Student: What is the target, and where does the binder sit?

Tutor: It is CdiI, a ribonuclease toxin immunity protein from Pseudomonadota. The site spans helices, strands and loops, mixing hydrophobic patches with acidic side chains. Every structure and binding change here is a computational prediction, not an observation.

Student: The target sequence is: MDFPIVLEENLFPMQAFFNAMPARSLISVLTAFCGGVGAGFNDAVCEFPDELNEGETQFEGVRFYIFDEELTVASSEFFDVLSKVCFIYIERYPDMSEEVGDLLEKLAVRLRERDSSHPH

The starting minibinder, our first parent sequence, is: GGRVFIRNTITLKASEAQVREWIEGDKLSELVDEMKAAFPEEPERTSATVELPSGQPARFLAISEPDGNNVEIYYKESPDKPAKQKIIRL

Predicted complex (target, then binder):
């Protein structure tokens, strides 16, 4: 377990996702997130509303699963936790600091743009 | 849904009493050993779906710490019960 973060009990599916993600996947996962594409590691899944098929119920924010247990979190809460995970990664791999920082900035812009697309 | 990177899950058959023995009887190391043995290329993250006589599966996700001695286990005994976590030492 490369990212041993501990979250409040109500955030358990998100904790499980980041605990299950190996460090070798972080860059590819961040890249996918910047494209509105989630990721999955066994039974732990992260999903974006951009991925919904026609006819599926819309949601705002970011959705996590552990097994069949679902959690939807606000984009800001997701980004706060992801930033902590990325900080752990950069502490271990400081040469990656610029690339991770660039991906986080790109993702922050995308999340703000997505959230502001709602009607007035 | 999203892009799935890895799925290494085994299917087992067991009784509800066996699942309770794994969780409450501190025998999860036996289940984890079987899960890791099924996926020798990636033993640090493995899953099991356990078919029960009731027809409602129990589910397990085992994530090994880098030292290989401690394992974090996410589990759901049935669809009606919340997922839980336990840390074991192998």
């Amino acid at each position: 377990m490369d990212f041993p973060i501990v979250l409040e009990e109500n955030l358990f599916p998100m904790q499980a996702f980041f605990n299950a993600m190996p460090a070798r996947s972080l860059i590819s996962v961040l890249t996918a997130f910047c494209g509105g594409v989630g990721a999955g590691f066994n039974d732990a899944v992260c999903e974006f509303p951009d991925e919904l098929n026609e006819g599926e119920t819309q949601f705002e924010g970011v959705r996590f699963y552990i097994f069949d247990e679902e959690l939807t979190v606000a984009s800001s809460e997701f980004f706060d936790v992801l930033s902590k995970v990325c900080f752990i990664y950069i502490e271990r791999y400081p040469d990656m600091s610029e690339e991770v920082g660039d991906l986080l900035e790109k993702l922050a812009v995308r999340l703000r743009e997505r959230d502001s697309s709602h009607p007035h | 849904g999203g892009r799935v990177f890895i799925r290494n899950t085994i299917t087992l058959k067991a009784s509800e009493a066996q699942v309770r023995e794994w969780i409450e009887g501190d025998k999860l190391s036996e289940l984890v050993d079987e899960m890791k043995a099924a996926f020798p290329e990636e033993p640090e993250r493995t899953s099991a779906t356990v078919e029960l006589p009731s027809g409602q599966p129990a589910r397990f996700l085992a994530i090994s710490e880098p030292d290989g001695n401690n394992v974090e286990i996410y589990y759901k005994e049935s669809p009606d019960k919340p997922a839980k976590q336990k840390i074991i030492r192998l």

Binder Lys76 packs on target Phe67 and Asp68, forming a salt bridge with the latter, while Lys84 grazes target Phe12. Does arginine in place of Lys76, with glutamate in place of Lys84, weaken or strengthen binding?

Tutor: Neither; predicted binding is steady, so the parent stays. Arginine keeps the Phe67 contact and the salt bridge, suggesting either positive side chain serves. Glu84 remains peripheral.

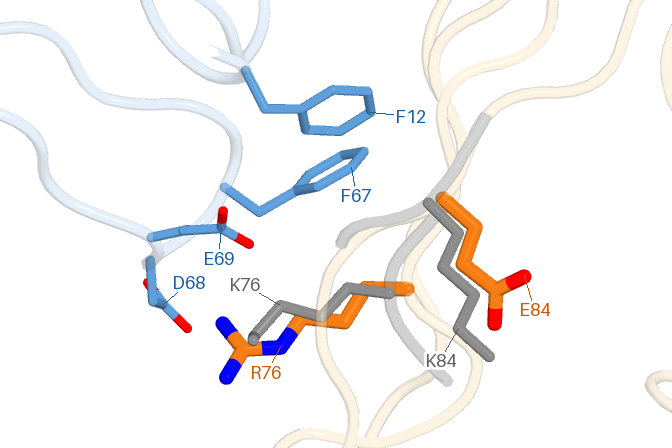
Arginine in place of Lys76 and glutamate in place of Lys84, near target Phe12, Phe67 and Asp68, with old side chains gray, new ones orange and target residues blue. In every panel, a dashed line is a polar contact in that particular model; a bond that most other predictions lack is treated as absent in the text.

Student: Binder loop residue Glu44 forms a salt bridge with target Arg24, and Pro66 brushes target Met1 and Asp2. How does methionine in place of Glu44, with glutamate in place of Pro66, alter the interaction?

Tutor: The predicted interaction is enhanced, and this becomes the parent sequence. Met44 has no lasting contact and Glu66 sits near the like-charged Asp2, so neither explains the gain. Elsewhere, binder Arg3, Phe5 and Ile6 gain contacts, perhaps reflecting better seating.

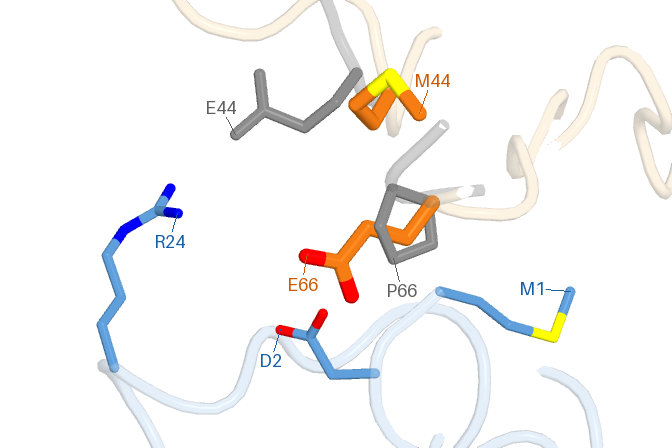
Methionine in place of Glu44 and glutamate in place of Pro66, with target Met1, Asp2 and Arg24.

Student: Binder Arg7 skims target Asn42. Tyr74, on a strand, packs against target Phe12, Ala16, Ile66 and Phe67 and hydrogen-bonds to Gln15. Might glutamine in place of Arg7, with asparagine in place of Tyr74, bind more poorly?

Tutor: Yes, far poorer binding is expected, and no reliable pose emerges. Losing the ring that fills this hydrophobic patch is the likely cause, though the mutations aren't separated.

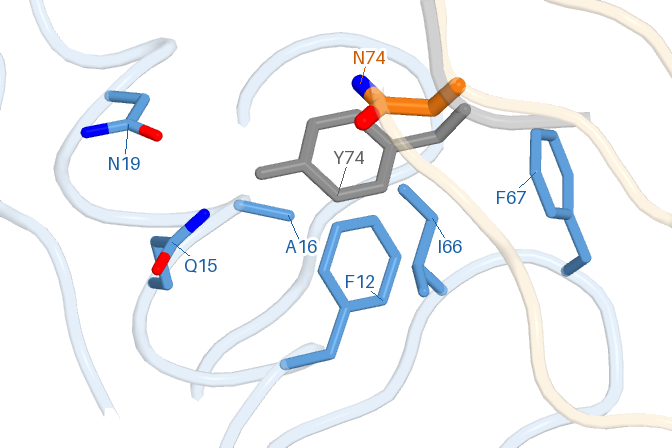
Asparagine in place of Tyr74, with target Phe12, Gln15, Ala16, Ile66 and Phe67.

Student: Binder Phe5 lies against target Ser28, Val29, Ala39 and Phe41, its backbone bonded to Gly40; Asn8's backbone bonds to target Asn42. Would you expect leucine in place of Phe5, with aspartate in place of Asn8, to destabilise the complex?

Tutor: No, predicted stability is about the same, and the parent stays. Leucine packs only on Phe41, but both backbone bonds survive and may matter more than the side chains.

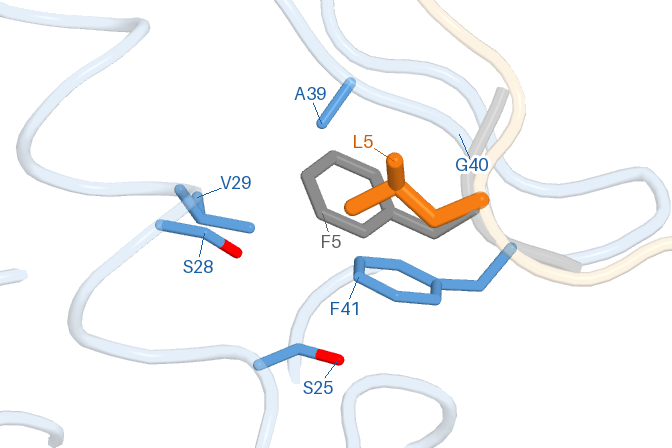
Leucine in place of Phe5, with target Ser28, Val29, Ala39, Gly40 and Phe41.

Student: Binder Phe60 only grazes target Asp43 and Phe67, and Glu66 is near target Asp2. With tyrosine in place of Phe60 and glutamine in place of Glu66, is binding stronger or weaker?

Tutor: Much weaker, by prediction, with no dependable pose. The contacts don't explain this, and neither mutation can be singled out.

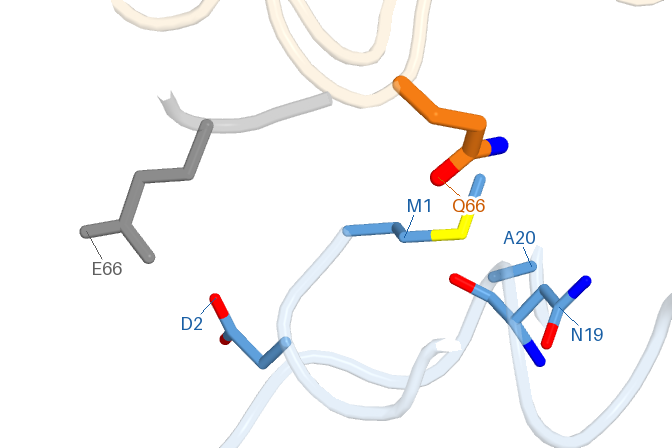
Glutamine in place of Glu66, overlaid on the parent's pose, near target Met1 and Asp2.

Student: Binder Asp26 has no stable target contact, while Glu42 pairs with target Arg24. Does glutamate in place of Asp26, with aspartate in place of Glu42, weaken or strengthen binding?

Tutor: Neither in the model, so we keep the parent. Glu26 stays uninvolved and Asp42 retains the salt bridge, so the loop apparently accommodates a shorter acid.

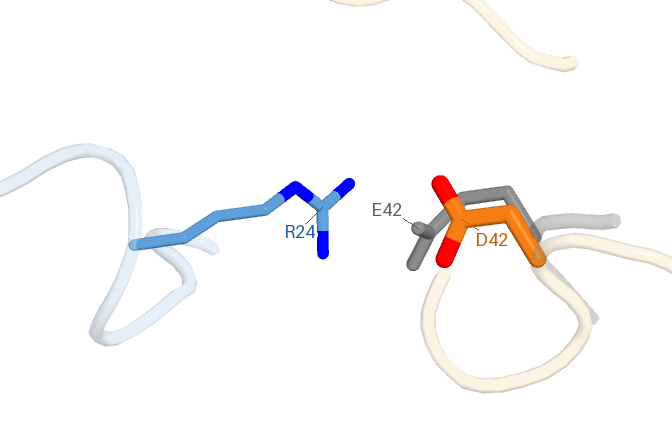
Aspartate in place of Glu42, with target Arg24.

Student: Binder strand residue Glu72 packs on target Met1 and hydrogen-bonds to Asn19. How does alanine in place of Glu72 alter the interaction?

Tutor: It is predicted to be enhanced, giving a new parent sequence. Alanine still touches Met1, while binder Tyr74 now packs on target Asn19 and binder Gln85 hydrogen-bonds to it. Trimming the acid probably lets these neighbours settle and avoids partly burying a charge.

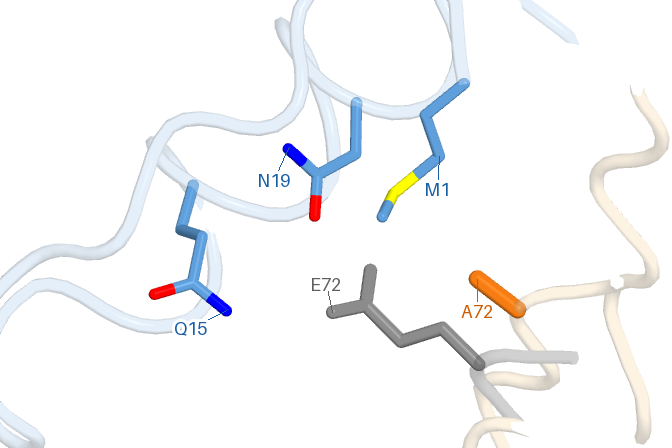
Alanine in place of Glu72, with target Met1, Gln15 and Asn19.

Student: Binder Glu65, on a strand, hydrogen-bonds to target Met1's backbone. Might aspartate in place of Glu65 bind more poorly?

Tutor: Yes, poorer binding is expected. Aspartate scarcely reaches Met1; one carbon shorter, it probably cannot span the gap.

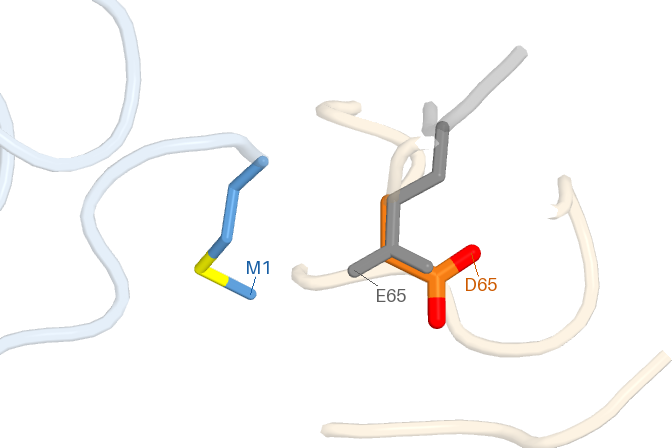
Aspartate in place of Glu65, with target Met1.

Student: Binder loop residue Lys81 hardly touches target Glu69. Would glutamine in place of Lys81 destabilise the complex?

Tutor: No, computed stability is similar, and the parent stays. Glutamine is equally marginal, so this charge seems to contribute little.

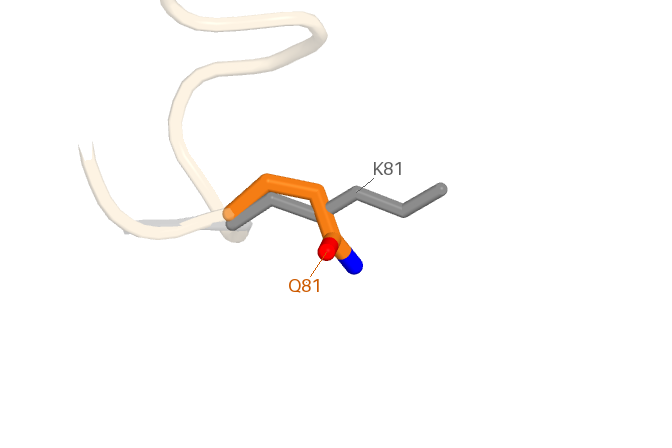
Glutamine in place of Lys81, with no target residue near enough to draw.

Student: Binder Glu65 bonds to target Met1, while Asn70 has no steady partner. With aspartate in place of Glu65 and arginine in place of Asn70, is binding stronger or weaker?

Tutor: Far weaker in the prediction. Asp65 loses Met1, Arg70 bonds to target Phe3's backbone, and binder Val4 replaces Arg3 in pairing with target Gly40. The drop exceeds that from Asp65 alone, so arginine may be shifting the binder.

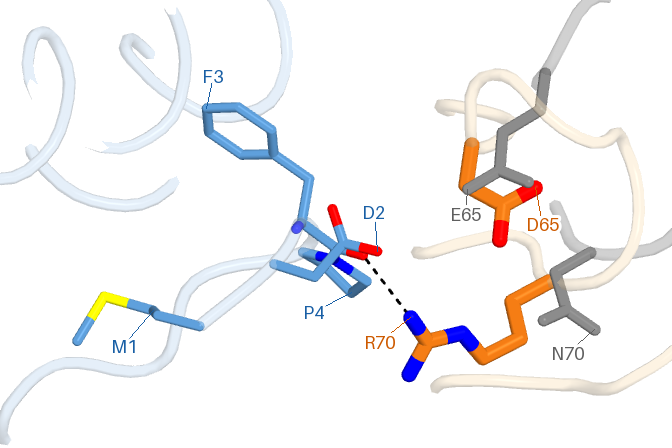
Aspartate in place of Glu65 and arginine in place of Asn70, with target Met1 and Phe3.

Student: Binder Ile6 packs on target Pro22 and Phe41 and pairs its backbone with Gly40 and Asn42. Does glutamate in place of Ile6, with aspartate in place of Glu65, the Met1 partner, weaken or strengthen binding?

Tutor: It weakens predicted binding. Glu6 loses those contacts and sits near the like-charged target Asp43, while Asp65 barely meets Met1. Glutamate looks ill-suited here, but Asp65 alone also causes a drop.

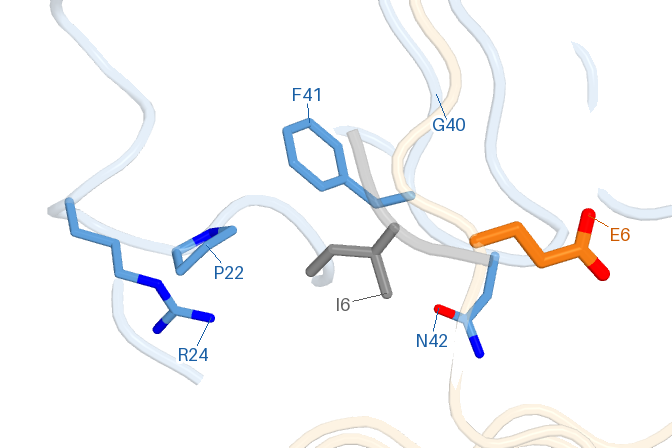
Glutamate in place of Ile6, with target Pro22, Gly40, Phe41 and Asn42.

Student: Binder Gly2's backbone bonds to target Glu51. How does serine in place of Gly2, with serine in place of Glu65, again the Met1 partner, alter the interaction?

Tutor: The modelled interaction is diminished. Ser2 keeps its bond, packs on target Gly38 and Ala39 and bonds to Cys46's backbone. Ser65 hardly touches Met1, so insufficient reach may again be responsible, though it isn't isolated.

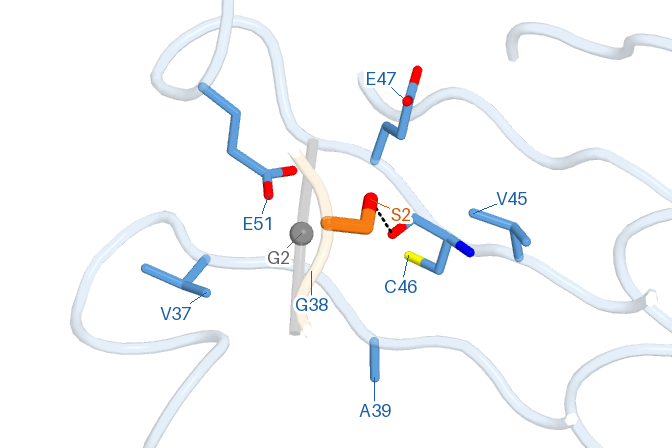
Serine in place of Gly2, with target Gly38, Ala39, Cys46 and Glu51.

Student: Binder loop residue Ala83 nestles against target Phe12 and Phe67, its backbone bonded to Glu69. Might tyrosine in place of Ala83 bind more poorly?

Tutor: Yes, much poorer binding is expected. Tyrosine packs on target Phe12, Ile66 and Glu69 but loses Phe67 and the backbone bond. Its bulk probably pushes the loop out of position.

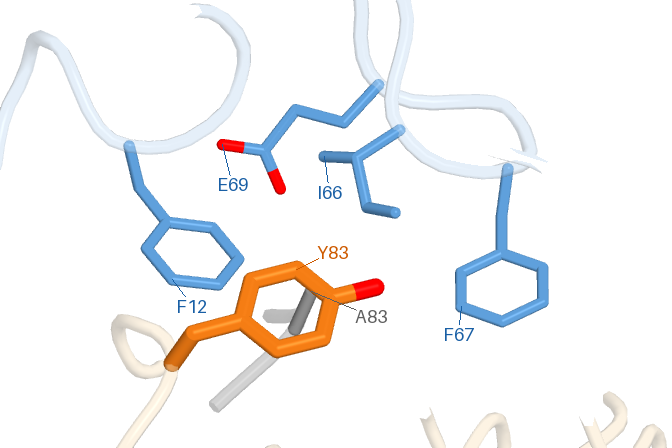
Tyrosine in place of Ala83, with target Phe12, Ile66, Phe67 and Glu69.

Student: Binder strand residue Lys76 packs on target Phe67 and Asp68 and now forms salt bridges with Asp68 and Glu69. Would glutamine in place of Lys76 destabilise the complex?

Tutor: Yes, it is predicted to be greatly destabilised. Glutamine keeps Phe67 but loses both salt bridges. Since arginine is tolerated in the earlier mutant, positive charge appears to be the requirement.

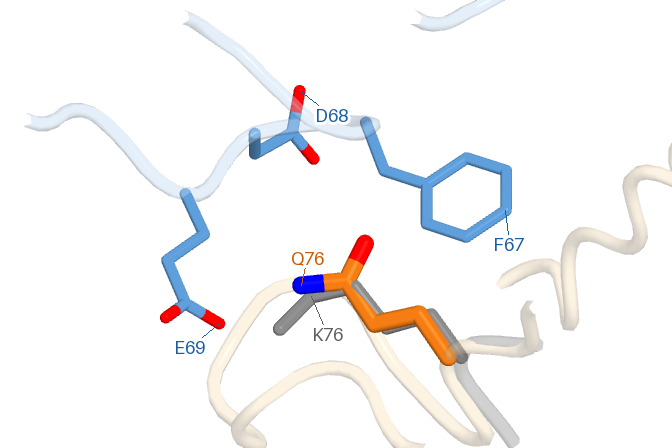
Glutamine in place of Lys76, with target Phe67, Asp68 and Glu69.

Student: Binder strand residue Gln85 rests on target Phe12 and hydrogen-bonds to Asn19. With histidine in place of Gln85, is binding stronger or weaker?

Tutor: Weaker, in the model. Histidine keeps Phe12 but loses Asn19, perhaps because a rigid ring cannot position its polar atoms as the flexible amide does.

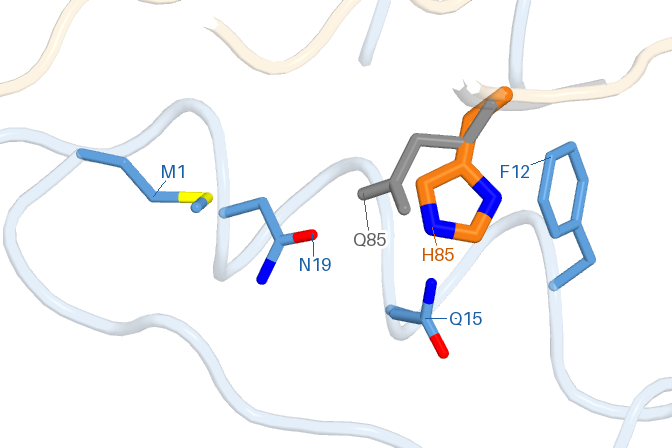
Histidine in place of Gln85, with target Phe12 and Asn19.

Student: Binder Ile6 packs on target Pro22 and Phe41, and Ala83 on target Phe12 and Phe67. Does phenylalanine in place of Ile6, with glycine in place of Ala83, weaken or strengthen binding?

Tutor: It sharply weakens predicted binding. Phe6 packs only on target Asn42 and loses its backbone pairing; Gly83 keeps the Glu69 bond but loses its packing. Either poor fit could be responsible.

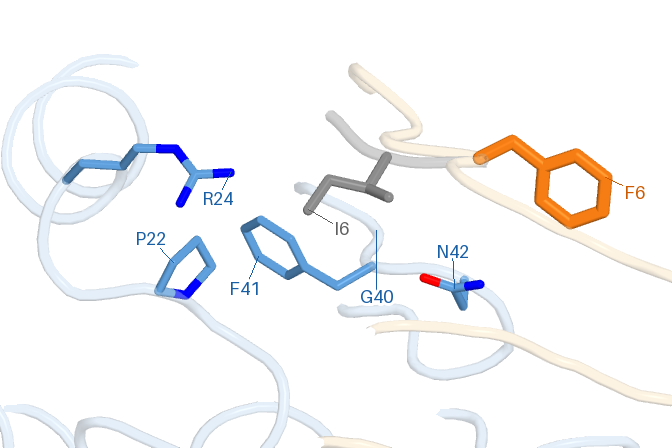
Phenylalanine in place of Ile6, with target Pro22, Gly40, Phe41 and Asn42.

Student: Which design is best overall?

Tutor: The one with methionine in place of Glu44, glutamate in place of Pro66 and alanine in place of Glu72. It is predicted to bind far better than the start, with a confidently modelled interface: GGRVFIRNTITLKASEAQVREWIEGDKLSELVDEMKAAFPEEPMRTSATVELPSGQPARFLAISEEDGNNVAIYYKESPDKPAKQKIIRL

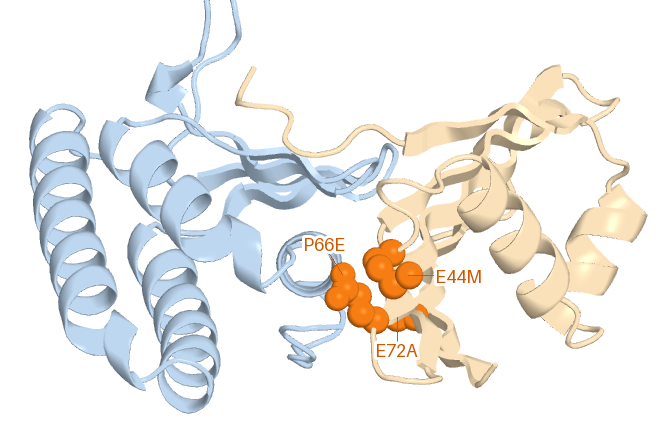
The final complex, target pale blue and binder pale orange, with side chains that differ from the start as orange spheres.

Student: What does this target want from a binder?

Tutor: The predictions favor a positive side chain at binder position 76, facing target Asp68 and Glu69. Around target Phe12 and Phe67, they favor binder Tyr74 and a small alanine at 83. Binder Ala72 seems to leave room for Gln85 to bond to target Asn19, while binder Glu65 reaches target Met1. The binder's N-terminal loop pairs its backbone with target Gly38, Gly40 and Asn42, with binder Ile6 packed on target Phe41. The support for Tyr74 and Ile6 comes from contacts and double mutants, so it is less certain.

In the binder, the predictions argue against neutralising 76, shortening 65, adding bulk at 83, restoring glutamate at 72 or placing histidine at 85. They are more forgiving of leucine at 5, aspartate at 42 and changes at peripheral 81 and 84.